The starting design was a 120-residue nanobody set against a cytochrome c from an Acidobacteriota bacterium. Structures and binding outcomes here were all computed, and none was measured.

Target sequence: MKRFAKASEFVFLTFLLATGWAGLSASSAQAKEPASTVFDAKCAMCHAKDGSGNTPMGKNMKVPDFRSKAVQSKSNADLATIIEKGKGMMPQYGSQFSKEEINDMVAYIRKLGAKK

Starting nanobody: QVKLQQSGGGLVQPGGSLRLSCAASESIFGRYAIGWYRQAPGNQRELVATITSGVNPSYADSVKGRFTISRDNAKNTVYLQMNNLEPGDTAVYYCNLYIERPDGSTYEYWGQGTQVTVSS

Predicted starting complex, target first:
């Protein structure tokens, strides 16, 4: 009796593992997500998926093209600081991302900037 | 087509508050960015507040700490709470919605504009 009630409550409270994957996706700050997935989710509305900045928001905010010399000539530390602290209308991400996640995003920005 | 219906606004004294609303005619899904813009006579339109899916809100320096953007998903409505209003906040305010659908298509919509006047 009591063991069934505890097991039933535990199963209801924990939700089945089959649905726990959605719960894990709802957990913020998942450090293991690929940088491309994070970029598409949190950055591409302004920077575009290709890093060009060719979106309505990106044009309104005058975001630079990641392929440009102006962006690619910045140091990794400078790019990391911009992501961490924000700049102008670009939000800060330091409260959402660890230093490691910010550095992974810098590496992804380099990858987008290397594309023709 | 999504229609954006704005409401709120009006005349207020300096230090007062107003809340602007922007109601979408249908559910917003996928990736989106919502912005509040303003345009005073003789000036270029400026972005003052944004909220995007999965990202913290952002504000222009001139309104930071006084304006708050928020969204009510159940009502498909976005708000701009404006506190401690100043004469320099006088403008027509526009909401803007940018949507990227799952098939990759993109759409942009503008509200009709709402006058805000801050005058003693």
């Amino acid at each position: 009796m009591k063991r069934f009630a505890k097991a039933s409550e535990f199963v209801f409270l924990t939700f089945l593992l089959a649905t726990g994957w959605a719960g894990l996706s709802a957990s913020s700050a998942q450090a293991k997500e690929p940088a491309s997935t994070v970029f598409d989710a949190k950055c591409a509305m302004c920077h575009a998926k290709d890093g060009s900045g060719n979106t309505p928001m990106g044009k309104n905010m005058k975001v630079p093209d990641f392929r440009s010399k102006a962006v690619q000539s910045k140091s990794n530390a400078d790019l990391a600081t911009i992501i961490e602290k924000g700049k102008g209308m670009m939000p800060q991400y330091g409260s959402q991302f660890s230093k490691e996640e910010i550095n992974d995003m810098v590496a992804y920005i380099r990858k987008l900037g290397a594309k023709k | 087509q999504v229609k954006l219906q704005q409401s709120g606004g009006g005349l207020v004294q300096p230090g007062g508050s107003l809340r602007l609303s922007c109601a979408a005619s249908e559910s917003i899904f996928g990736r989106y960015a919502i912005g509040w813009y303003r345009q005073a006579p003789g000036n270029q339109r400026e972005l003052v507040a944004t909220i995007t899916s999965g990202v913290n809100p952002s504000y222009a320096d001139s309104v930071k700490g006084r304006f708050t953007i928020s969204r009510d998903n159940a009502k498909n409505t976005v708000y701009l709470q404006m506190n401690n209003l100043e004469p320099g906040d006088t403008a027509v305010y526009y909401c803007n919605l940018y949507i990227e659908r799952p098939d990759g298509s993109t759409y942009e919509y503008w509200g009709q504009g709402t006058q805000v006047t801050v005058s003693s």

With both chains numbered sequentially, the binder's Ala33, Thr50, Thr52, Tyr98 and framework Leu47 lay across the target's Met45, Met57, Met61 and Met89. Binder Arg31 and Ser58 hydrogen-bonded to the target backbone at Asp40 and Met89, and Tyr37 to target Asn60. Each round modified the best design so far, called the parent.

In the first round, Arg31→Leu + Ala33→Leu + Tyr98→Asn likely made the nanobody a looser binder. The original residues had contacted target Asp40, Met45, Pro56 and Met57. The variant could not be placed with confidence, and no single substitution could be blamed.

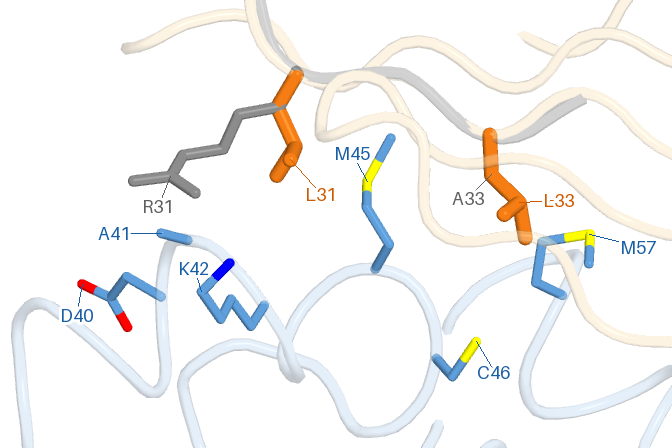
Arg31→Leu and Ala33→Leu on the parent's pose near target Asp40, Met45 and Met57, with old side chains gray, new ones orange and target residues blue. Only one of the repeated predictions is pictured each time, with dashes for its possible hydrogen bonds; the text goes by what most predictions agree on, which may be fewer bonds.

Thr52→Ile + Ser58→Asp + Glu100→Leu reduced predicted affinity. In CDR2, Thr52 had rested on target Met45 and Ser58 had bonded to the Met89 backbone, while CDR3's Glu100 only grazed the target. No reliable pose emerged. A carboxylate may pair poorly with that backbone, though it was not tested alone.

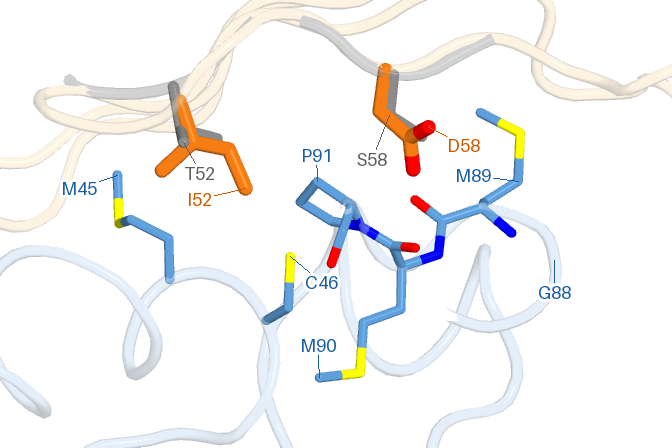
Ser58→Asp and Thr52→Ile on the parent's pose near target Met45, Met89 and Pro91.

Against the parent, Thr106→Ile likely won on binding and was carried forward. This CDR3 threonine had made no lasting contact, whereas isoleucine packed against target Met45, Thr55 and Pro56. The larger, nonpolar side chain probably suited that largely hydrophobic patch. Binder Tyr98 also traded its contact with Met45 for one with Met57 and a hydrogen bond to Asn60.

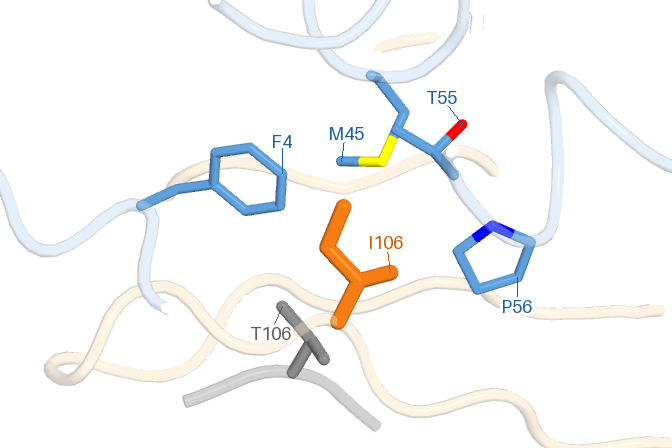
Thr106→Ile near target Met45, Thr55 and Pro56, with the old binder laid onto the new pose.

With Ala33→Phe + Tyr59→Trp + Asp103→Glu, engagement likely faded sharply, leaving no dependable pose. CDR1's Ala33 had sat against target Met57, while the other two positions made little or no contact. A phenyl ring may have been too bulky for the space a methyl group had filled.

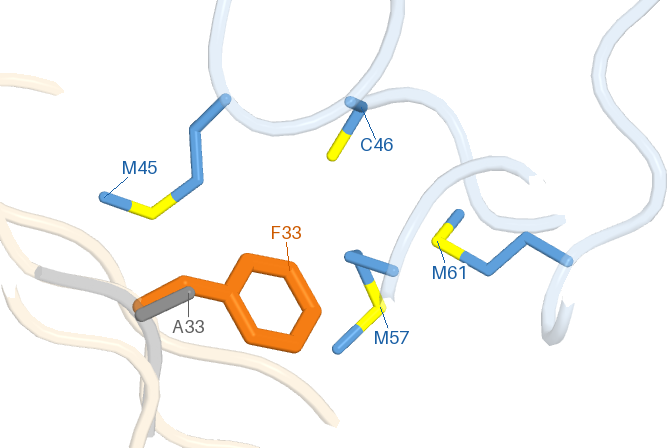
Ala33→Phe near target Met45, Met57 and Met61.

Tyr98→Phe likely made a much looser binder, with no settled pose. The CDR3 tyrosine had packed on target Pro56 and Met57 and hydrogen-bonded to Asn60. Phenylalanine lacks only the hydroxyl, which suggested that this polar group mattered in this parent.

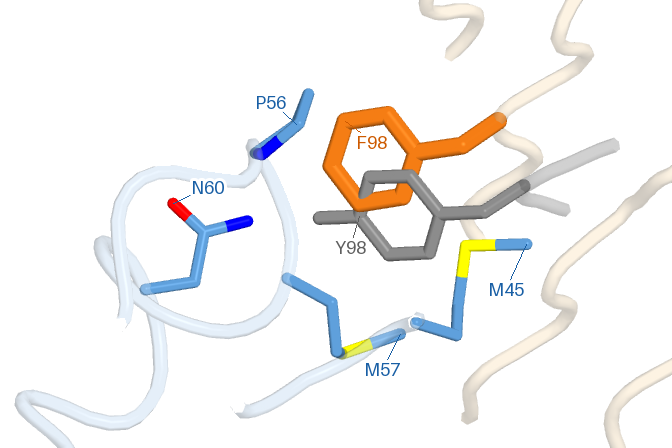
Tyr98→Phe near target Pro56, Met57 and Asn60.

Thr52→Ala + Val55→Ile + Ile106→Val lowered predicted affinity, and the pose became uncertain. Thr52 had by then only brushed the target, but Val55 had nestled against target Lys42, Pro91 and Tyr93. Enlarging it, or shortening Ile106 over Thr55 and Pro56, could have spoiled the fit.

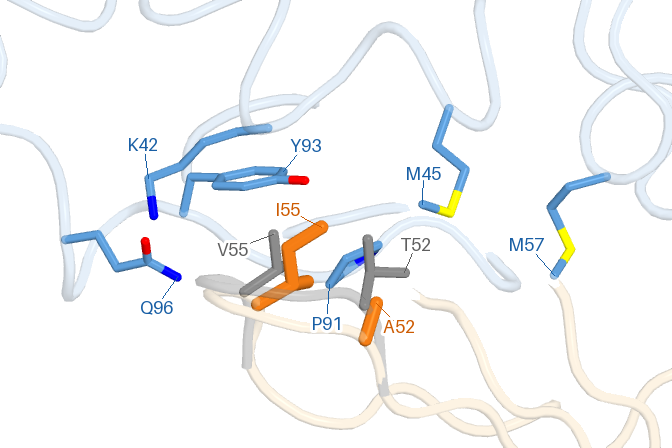
Val55→Ile and Thr52→Ala near target Lys42, Met45, Pro91 and Tyr93.

Tyr32→Leu + Tyr59→Trp + Asp103→Ser likely tied on binding, so the parent stayed. Before and after, position 32 skimmed target Met45, position 59 skimmed Met89, and position 103 had no stable contact. Since Trp59 was tolerated here, Phe33 became the likelier cause of the earlier decline involving both.

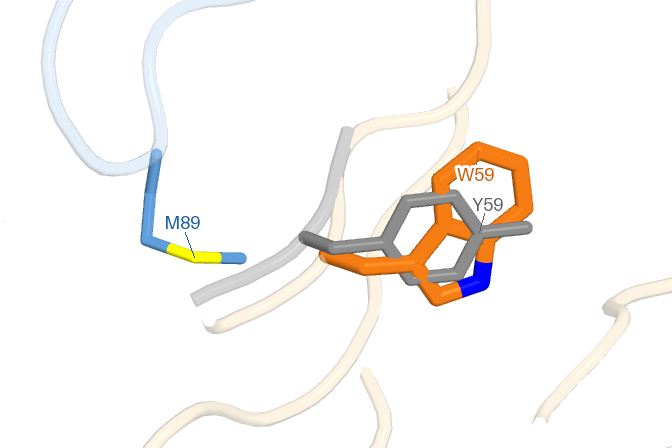
Tyr59→Trp beside target Met89.

With Thr52→Ile + Glu100→Leu, engagement likely intensified greatly, and this variant became the parent. Position 100 exchanged a salt bridge with target Lys49 for packing on Ala44 and Met45, while Ile52 only lightly touched Cys46. Binder Ala33 and Tyr98 also closed on Met45, and Pro102 made a backbone hydrogen bond to Lys49, although Tyr98 lost its bond to Asn60. Covering nonpolar surface may have outweighed the lost polar contacts. The pair had fared badly alongside Asp58, casting suspicion on that aspartate, though the parent had differed too.

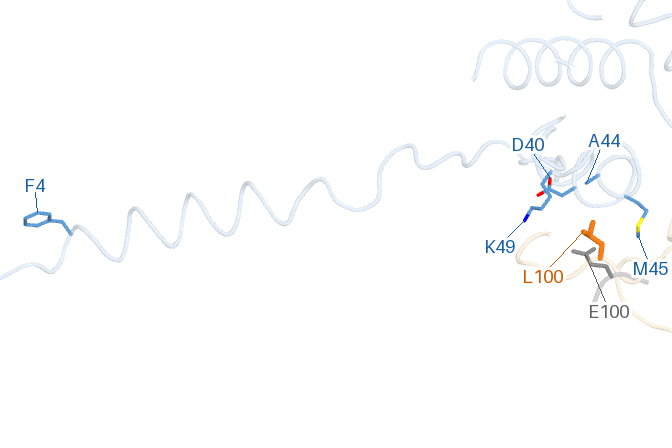
Glu100→Leu near target Ala44, Met45 and Lys49.

Arg31→Ile likely loosened binding a great deal. The CDR1 arginine had lain against target Asp40 and Ala41, and the variant had no trustworthy pose. Losing a positive charge near Asp40 might have mattered in this parent, but no salt bridge had been modelled there.

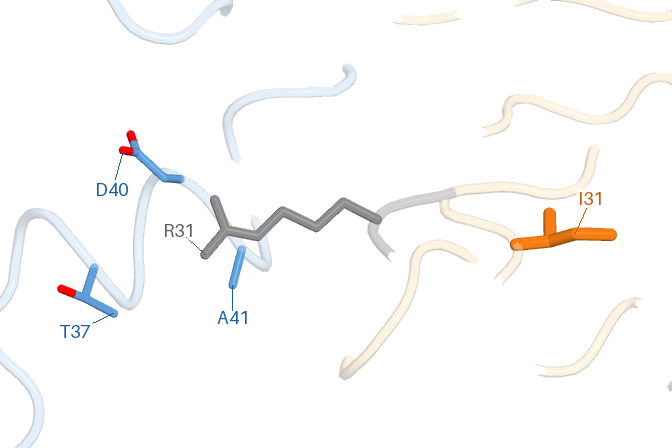
Arg31→Ile on the parent's pose near target Thr37, Asp40 and Ala41.

Arg31→Ile + Tyr98→Glu + Glu108→Ile sharply reduced predicted affinity and again left the placement unresolved. Tyr98 had covered target Met45, Pro56 and Met57, while Glu108 had no persistent contact. Because Ile31 alone had done similarly, the round said little about the other two.

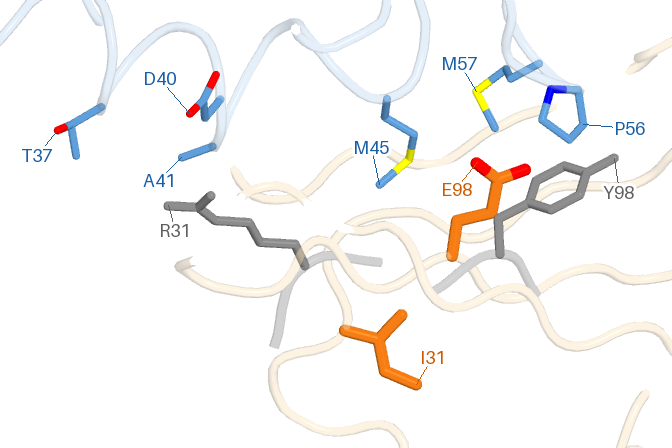
Tyr98→Glu and Arg31→Ile near target Asp40, Ala41, Pro56 and Met57.

Ser53→Asn + Ser58→Asn likely lost heavily on binding, without a credible pose. In CDR2, Ser53 had merely grazed target Ala41, but Ser58 had bonded to the Met89 backbone and packed against Met89 and Pro91. Both larger replacements at 58 had now accompanied declines, suggesting a site sized for serine.

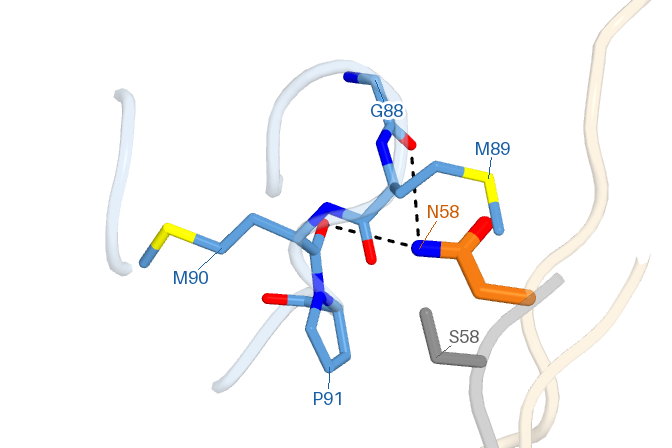
Ser58→Asn near target Gly88, Met89 and Pro91.

The Arg31→Trp + Tyr98→Lys variant's engagement likely faded steeply. It put a bulky ring where arginine had met target Asp40 and Ala41, and a positive charge where tyrosine had covered Met45, Pro56 and Met57. Either could have fitted badly, and no firm pose was available to tell.

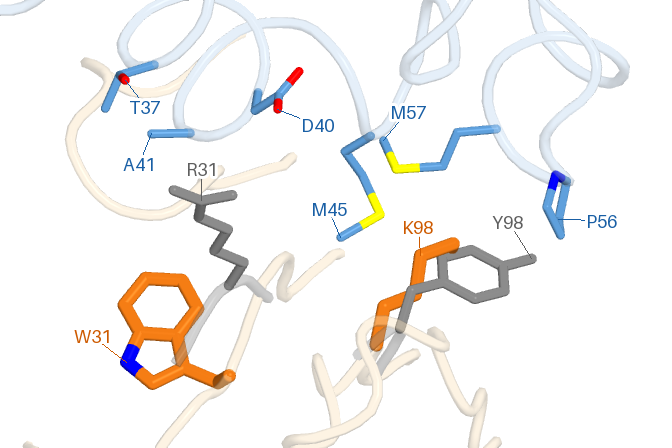
Tyr98→Lys and Arg31→Trp on the parent's pose near target Asp40, Met45 and Met57.

Glu108→Ile likely produced a far looser binder, with no convincing pose. This CDR3 glutamate had touched target Pro56 in the starting design but held no steady contact in the parent, so the contacts did not explain the result.

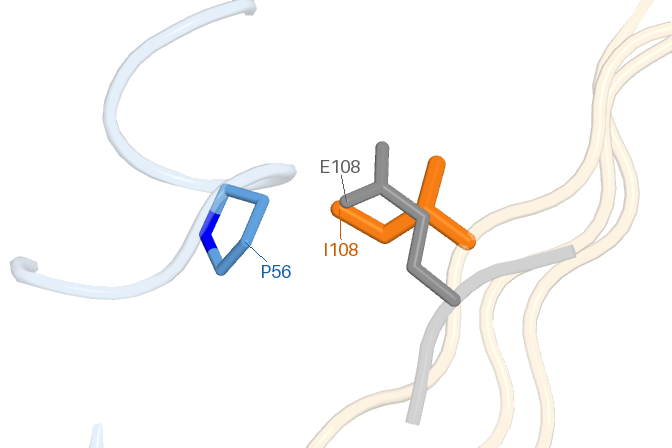
Glu108→Ile beside target Pro56.

Tyr98→Lys + Leu100→Glu greatly reduced predicted affinity, and the binder shifted on the target. Lys98 kept target Met57 and hydrogen-bonded to Asn60 but gave up Met45 and Pro56. Glu100 sat on Pro56, away from the leucine's partners Ala44 and Met45. Two charged side chains probably served this nonpolar surface poorly, and the bond to Asn60 did not compensate.

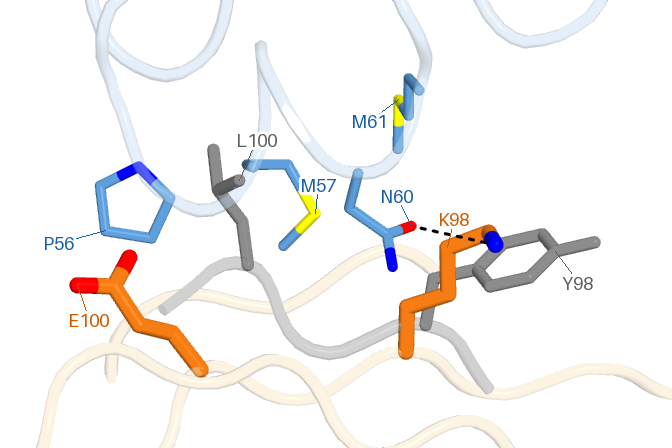
Tyr98→Lys and Leu100→Glu near target Pro56, Met57 and Asn60, with the old binder laid onto the new pose.

Against the parent, Arg31→Ile + Ile34→Met + Tyr98→Glu likely won on binding and was adopted. Ile31 kept the packing on target Asp40 and Ala41, and Glu98 kept Pro56 and Met57 while releasing Met45. Position 34 had no steady contact either way. Framework Tyr37 and Leu47 gained contacts with target Asn60, as CDR2 lost some with Pro91 and Ser95. Ile31 had fared badly both alone and with Glu98 and Ile108, so its effect evidently depended on context. Met34 may have helped the loops settle, but no variant isolated it.

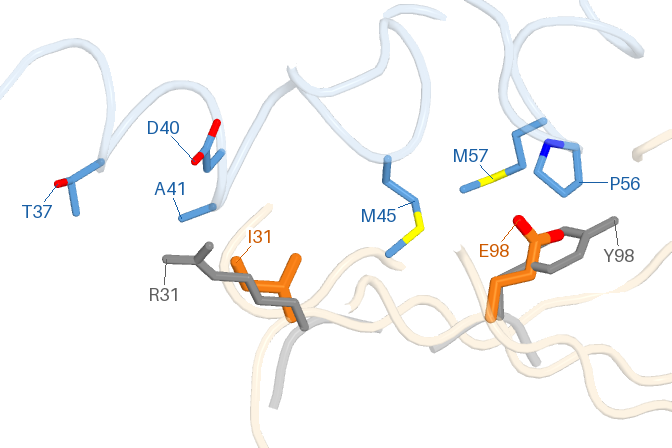
Arg31→Ile and Tyr98→Glu near target Asp40, Ala41, Pro56 and Met57.

With Tyr59→Leu + Gly104→Glu, engagement likely remained steady, and neither substitution was kept. Leu59 brushed target Gly88 and Met89 as tyrosine had. Glu104 packed against target Lys49 without forming a salt bridge, while Pro102 lost its backbone bond to that lysine, so gain and loss may have cancelled.

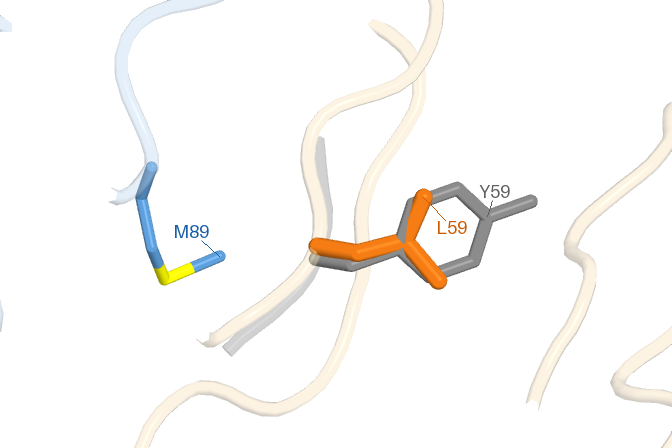
Tyr59→Leu beside target Met89.

Ile31→Arg + Ser53→Val + Ile106→Ser likely made a looser binder. Arg31 held target Ala41 but not Asp40, and position 53 still only grazed Ala41. Ser106 scarcely reached Pro56, where isoleucine had covered both it and Thr55, and two framework backbone bonds to Asn60 disappeared. The decline fitted a preference for nonpolar bulk at 106, although the substitutions were not separated.

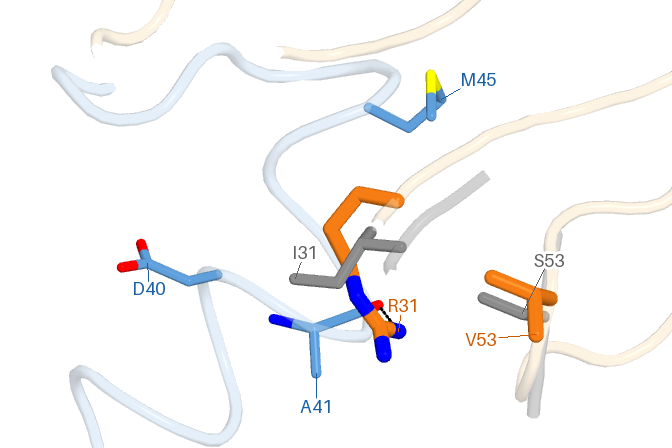
Ile31→Arg and Ser53→Val near target Asp40, Ala41 and Met45.

The best design overall therefore carried Arg31→Ile + Ile34→Met + Thr52→Ile + Tyr98→Glu + Glu100→Leu + Thr106→Ile. It was predicted to bind far better than the start, with a confidently modelled interface.

Final nanobody: QVKLQQSGGGLVQPGGSLRLSCAASESIFGIYAMGWYRQAPGNQRELVATIISGVNPSYADSVKGRFTISRDNAKNTVYLQMNNLEPGDTAVYYCNLEILRPDGSIYEYWGQGTQVTVSS

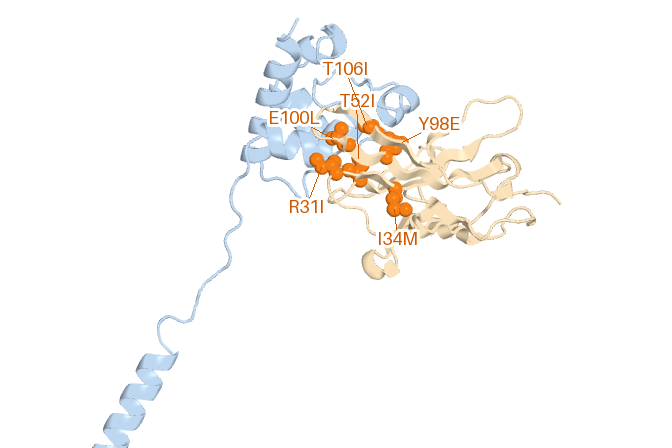
The final complex, with the target pale blue, the binder pale orange and the side chains that differ from the start as orange spheres.

The predictions favored close, mostly nonpolar coverage of the target's methionine-rich face. Binder Ala33, Leu47, Thr50 and Ile52 together covered target Met45, Met57, Met61 and Met89, and Val55 met Lys42 and Tyr93. The clearest single gain came from isoleucine at 106, over target Thr55 and Pro56. Leu100 was favored together with Ile52, although its own packing did not persist in the final model. Hydrogen bonds completed the interface, notably from binder Ser58 to the Met89 backbone and from the framework backbone to target Asn60.

The predictions argued against bulk at binder position 33, larger residues at 58, smaller ones at 106, phenylalanine or lysine at 98, and isoleucine in place of Glu108, though several of these were seen only in combination. Position 59 tolerated varied hydrophobic side chains. Ile31 and Glu98 were favored only as a set with Met34, so those three are best kept together.